Biochemist: A lysine sits on a loop of our target, a rhodanese domain-containing protein from Alphaproteobacteria, where three residues of the starting minibinder meet it.

The target reads: MQTSITSEELADMGDVTILDVRKKPAYDEDTVVIAGPAWRDPATIDDWASGLVGDLNVDKDGDRPVVCYCVRGHEVSQGASEELRRLGIDARYLEGGIDGWKATRGRLAPKP

The starting binder reads: MSDEEVFEEFLRLYREVRRRGYGLSPRFEPAFDDAEFLYRMALKRGPEAIRRVAEALERQIEVLREALRTGRADVDELFEILKEFN

How is each change judged?

Structural biologist: Structures and outcomes alike are computed, with a prediction model's interface score standing in for lab measurement. Each step alters the template, meaning the best binder so far. Your lysine is target K23.

Biochemist: What does D34N do, in the binder's second helix?

Structural biologist: It is inferior by the score. Aspartate forms a salt bridge with target K23, while asparagine stays against it with a hydrogen bond. That suggests the negative charge is useful here.

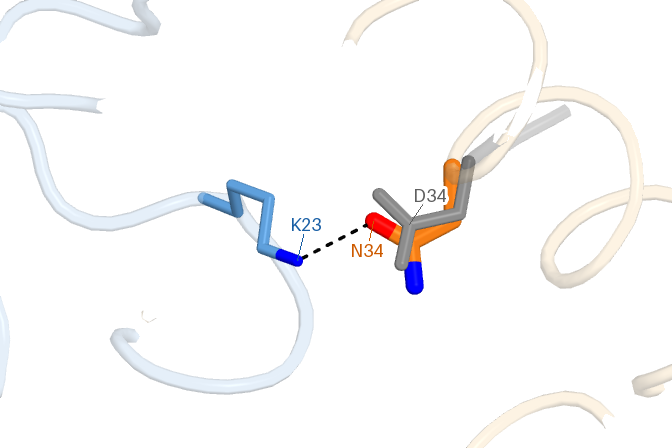
D34N beside target K23, with the old side chain gray, the new one orange and the target blue. Throughout, dashed lines are the polar contacts of just the one model drawn; only those that persist from model to model count as bonds in the text.

Biochemist: And R45K, further along that helix?

Structural biologist: Far inferior. Arginine hydrogen-bonds to target Q78, lies against G79 and pairs with E82. With lysine, the model cannot place the binder reliably. The charge is conserved, so arginine's reach or broad hydrogen-bonding tip probably matters.

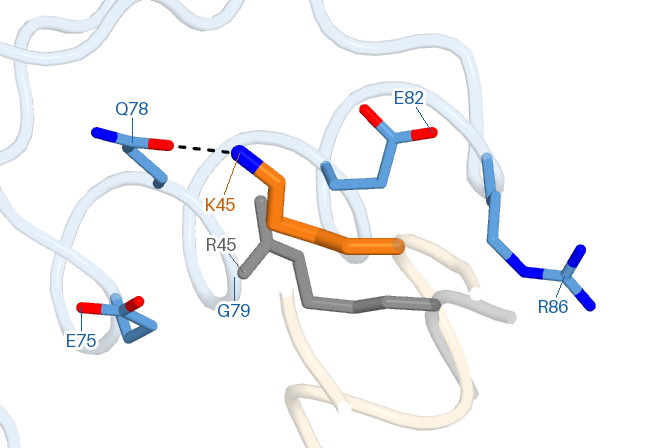
R45K near target Q78, G79 and E82.

Biochemist: What about E29G, R40E and N86M together?

Structural biologist: By the score, that is far inferior, with no dependable binding position. Binder E29 has no steady contact and R40 only grazes target A43, but the terminal N86 hydrogen-bonds to target K23 and H74. Its replacement is a suspect, though the three effects cannot be separated.

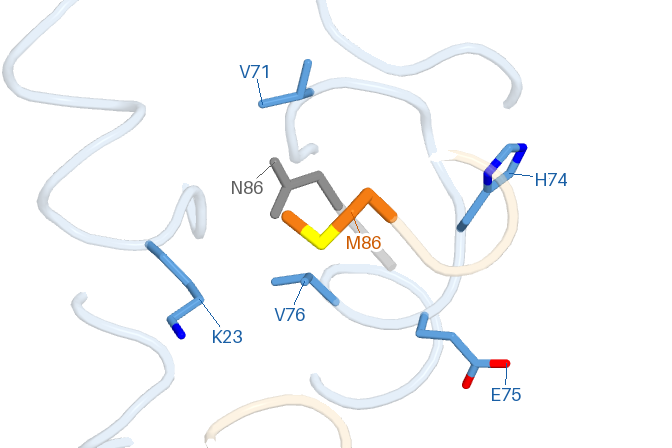
N86M with target K23, V71 and H74.

Biochemist: Suppose we combine R45Y, R52E and E84K.

Structural biologist: The result is again far inferior, and the docking uncertain. In the template, R45 and R52 pair with target E82 and E75, and E84 has a backbone hydrogen bond with target H74. Removing two positive charges from this acidic patch may hurt, but no change is isolated.

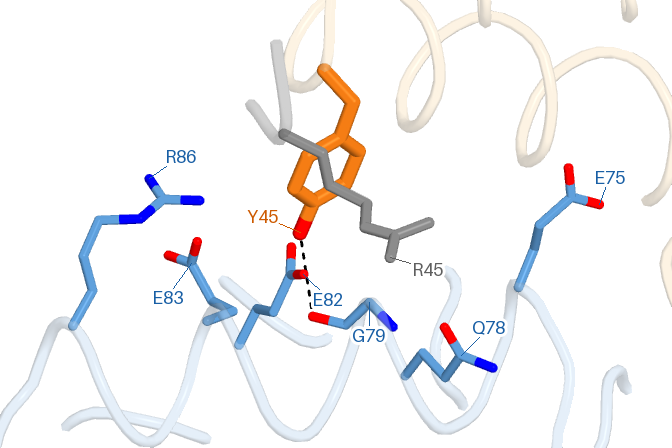
R45Y near target Q78, G79 and E82.

Biochemist: How does K44L fare, in the second helix?

Structural biologist: It scores as far inferior. Lysine makes a salt bridge with target D46, which leucine cannot do. No trustworthy arrangement emerges, so the cause stays open.

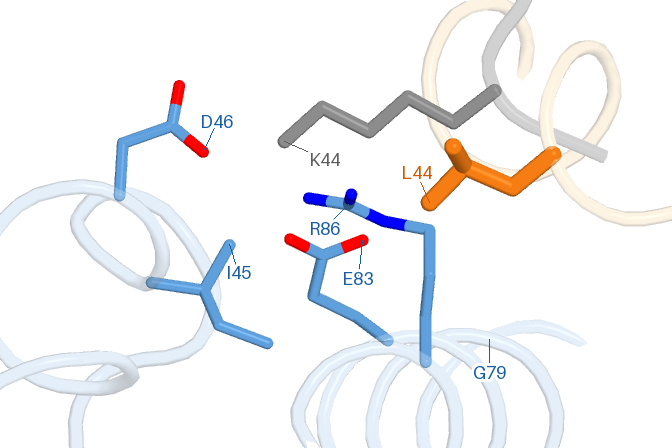
K44L near target D46, E83 and R86.

Biochemist: And R52H, in the third helix?

Structural biologist: That is superior by the score and becomes the template. The salt bridge to target E75 gives way to a light touch from histidine, and binder R45 loses its packing against target E82. These contacts do not explain the gain.

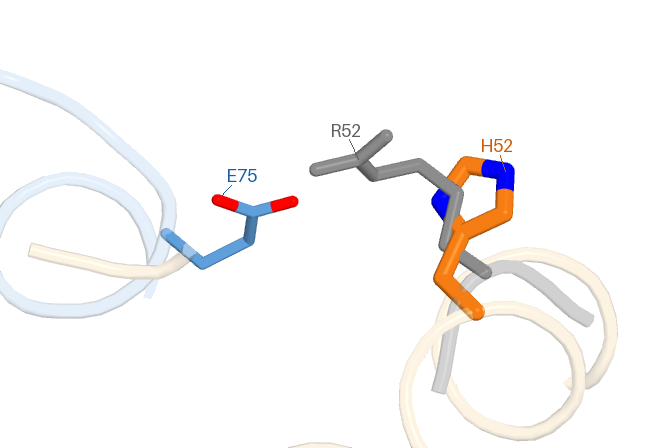
R52H beside target E75.

Biochemist: What happens with K44Y?

Structural biologist: It is far inferior to the new template. A bulky neutral ring replaces the partner of target D46, and the binder's placement becomes unreliable.

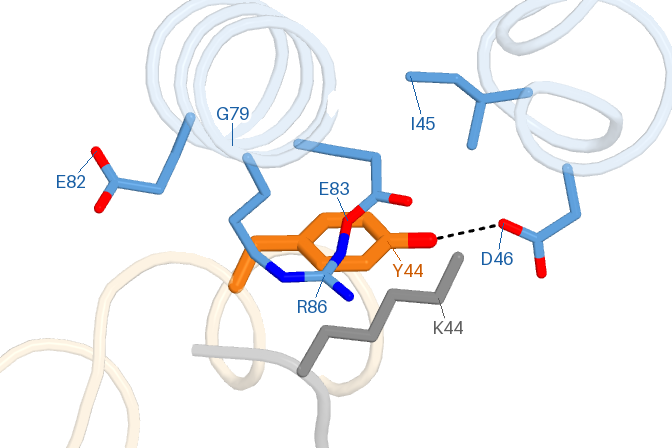
K44Y near target D46, E83 and R86.

Biochemist: What of N86I, at the binder's tail?

Structural biologist: Inferior by the score. Asparagine rests on target V71 and hydrogen-bonds to K23 and, through backbone, H74. Isoleucine merely brushes this region, and binder F79 loses contact with target P25. A branched, nonpolar side chain seems ill suited to this polar spot.

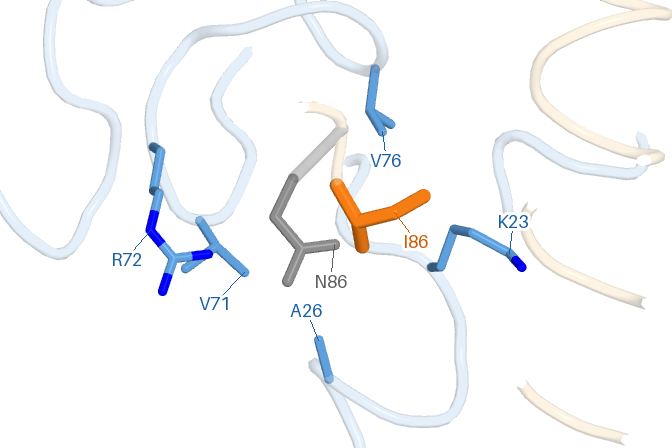
N86I with target K23, V71 and R72.

Biochemist: And R45K, now that the binder carries H52?

Structural biologist: Far inferior here too. Arginine lies on target G79 and pairs with E82, whereas lysine leaves the complex unresolved. Seeing this in two backgrounds strengthens the case for arginine's shape.

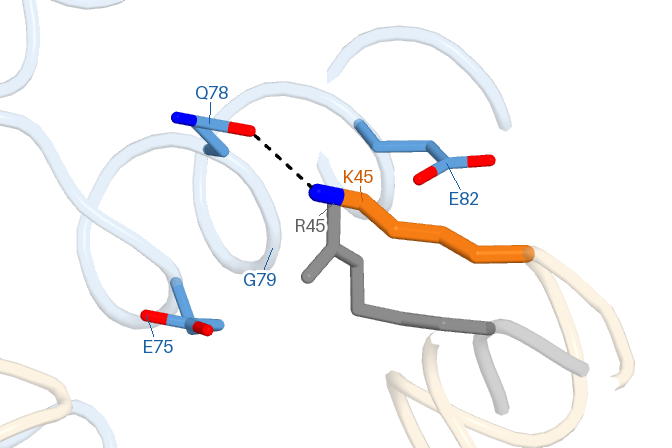
R45K near target E75, G79 and E82.

Biochemist: What does K44P give?

Structural biologist: It is about level by the score, so the template stays. Proline gives up the bridge to target D46 and just grazes target R86, while binder E84 and F85 each lose a backbone hydrogen bond. Proline also tends to disturb helices, so the tolerance is unexplained, but the bridge appears dispensable.

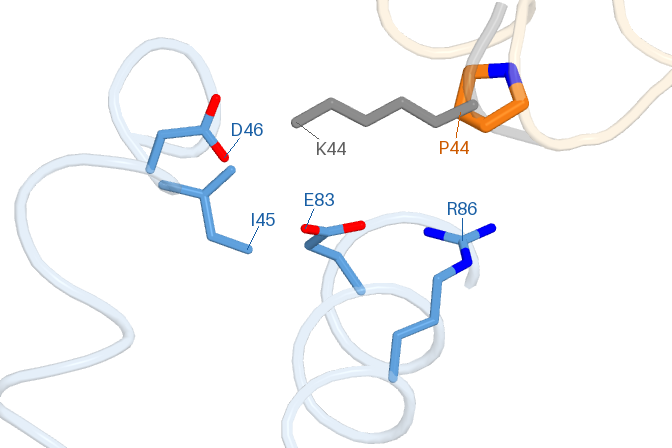
K44P near target D46, E83 and R86.

Biochemist: How about D33R, earlier in the second helix?

Structural biologist: This step is superior, and R33 is carried forward. Neither residue touches the target steadily. An effect on the binder's own helix or charge balance is possible, but the contacts offer no answer.

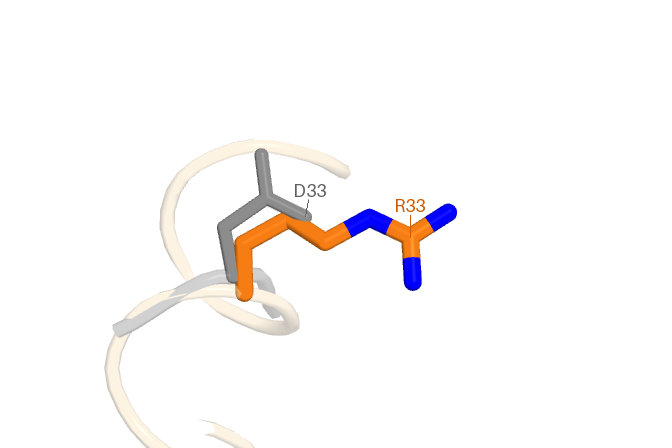
D33R, with no target residue close enough to draw.

Biochemist: And K44R?

Structural biologist: The score rates it far inferior. In this template, lysine bridges target D46 and E83 and has a backbone hydrogen bond with target R86. Arginine keeps only the E83 bridge and presses against the positively charged R86. Binder D34 also loses its bridge to target K23, and binder F37 its contact there, so local repulsion may be shifting the whole helix.

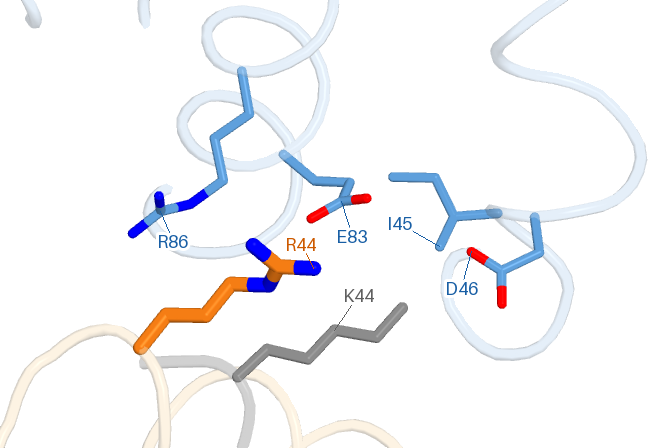
K44R with target D46, E83 and R86.

Biochemist: What comes of D34L, F85T and N86Q in one step?

Structural biologist: A far inferior design, which the model cannot dock with confidence. Binder D34 and N86 both engage target K23, and F85 lies against target E75. All three are interface positions, so the blame cannot be assigned.

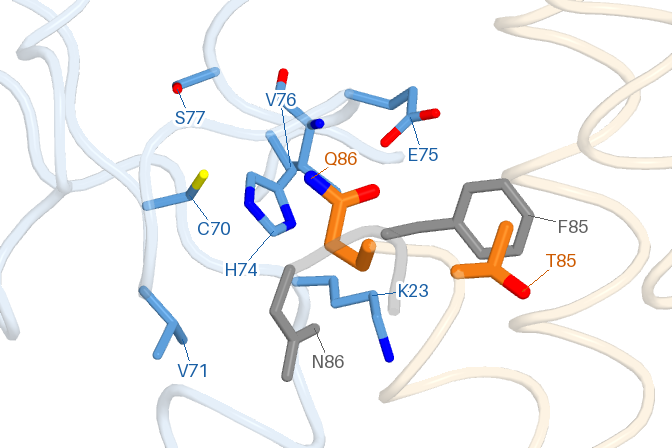
N86Q and F85T laid onto the template's pose, near target K23, H74 and E75.

Biochemist: And F85K alone, in the fourth helix?

Structural biologist: Also far inferior, with no settled placement. Phenylalanine rests against target E75 while its backbone bonds to those of E75 and V76. Lysine has the same backbone atoms, so the ring may be what holds them in position.

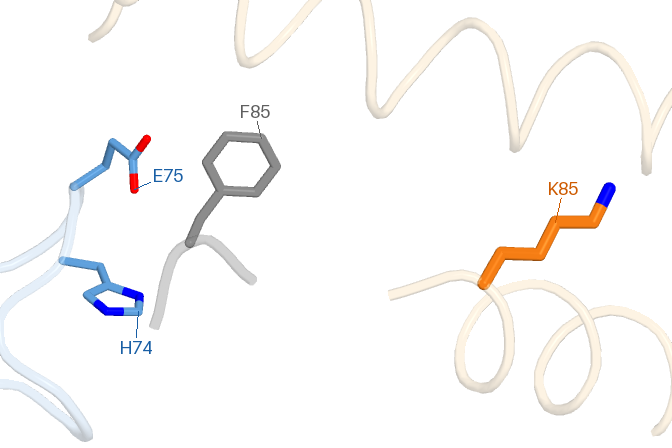
F85K laid onto the template's pose, beside target H74 and E75.

Biochemist: What does N86A do?

Structural biologist: It proves far inferior by the score. Alanine keeps the contact with target V71 and the backbone bonds with H74, but loses the hydrogen bond to K23. Packing on target P25 and E75 also thins. Backbone bonding alone seems insufficient here.

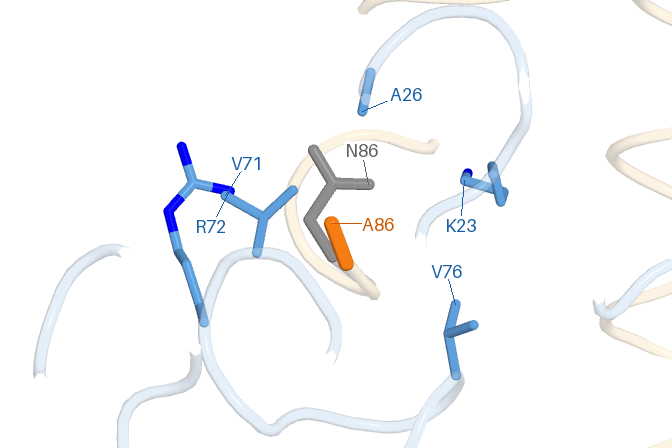
N86A with target K23, V71 and R72.

Biochemist: How does F37Q compare, in the second helix?

Structural biologist: It is inferior to the template. The ring covers target K23, P42, A43 and V76, while glutamine reaches only K23 and A43. This largely nonpolar patch probably prefers a broad aromatic surface.

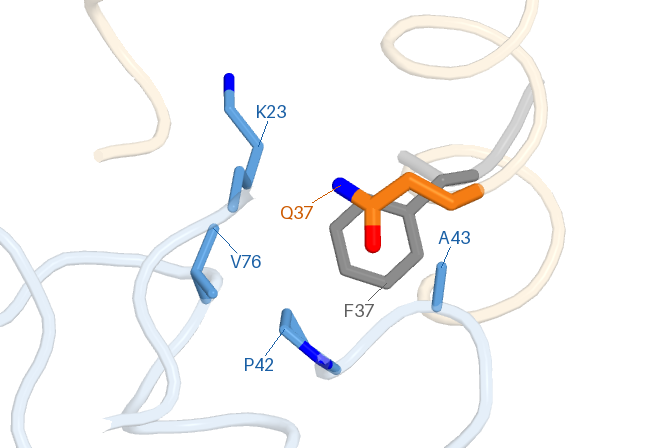
F37Q with target K23, P42, A43 and V76.

Biochemist: And D34E, F37Y and N86D together?

Structural biologist: They are superior by the score, and all three are kept. Binder E34 preserves the bridge to target K23 and the contact with P25. Binder Y37 still covers target K23, P42 and A43, though not V76. Binder D86 retains the backbone bonds with target H74 and turns the K23 hydrogen bond into a salt bridge. A second acid at that lysine plausibly helps, but no single change can take the credit.

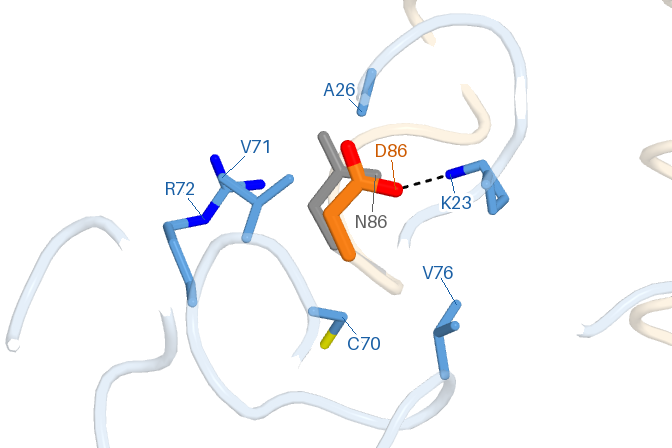
N86D with target K23, V71 and R72.

Biochemist: Which design is best overall?

Structural biologist: That one, carrying D33R, D34E, F37Y, R52H and N86D. It is far superior to the start by the score, and its predicted interface is confident.

Its sequence is: MSDEEVFEEFLRLYREVRRRGYGLSPRFEPAFREAEYLYRMALKRGPEAIRHVAEALERQIEVLREALRTGRADVDELFEILKEFD

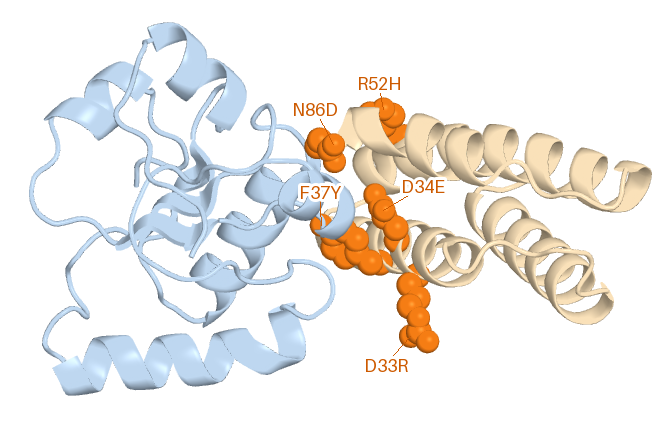
The final complex, target pale blue and binder pale orange, with side chains that differ from the start as orange spheres.

Biochemist: So what does this target want from a binder?

Structural biologist: The predictions favor surrounding target K23 with acids at binder positions 34 and 86 and an aromatic ring at 37. They favor phenylalanine at 85, where the binder's tail bonds backbone to backbone with target H74 through V76, and arginine at 45, facing target Q78 and E82. Histidine is preferred to arginine at binder 52, and hydrogen-bonds to target E75 in the final model. Arginine at binder 33 helps without steady contact.

At binder 44, lysine suits target D46 and E83 and proline is tolerated, but leucine, tyrosine and arginine are strongly disfavored. The predictions also argue against neutralizing 34, putting nonpolar side chains at 86, removing the rings at 37 or 85, and treating lysine and arginine as interchangeable.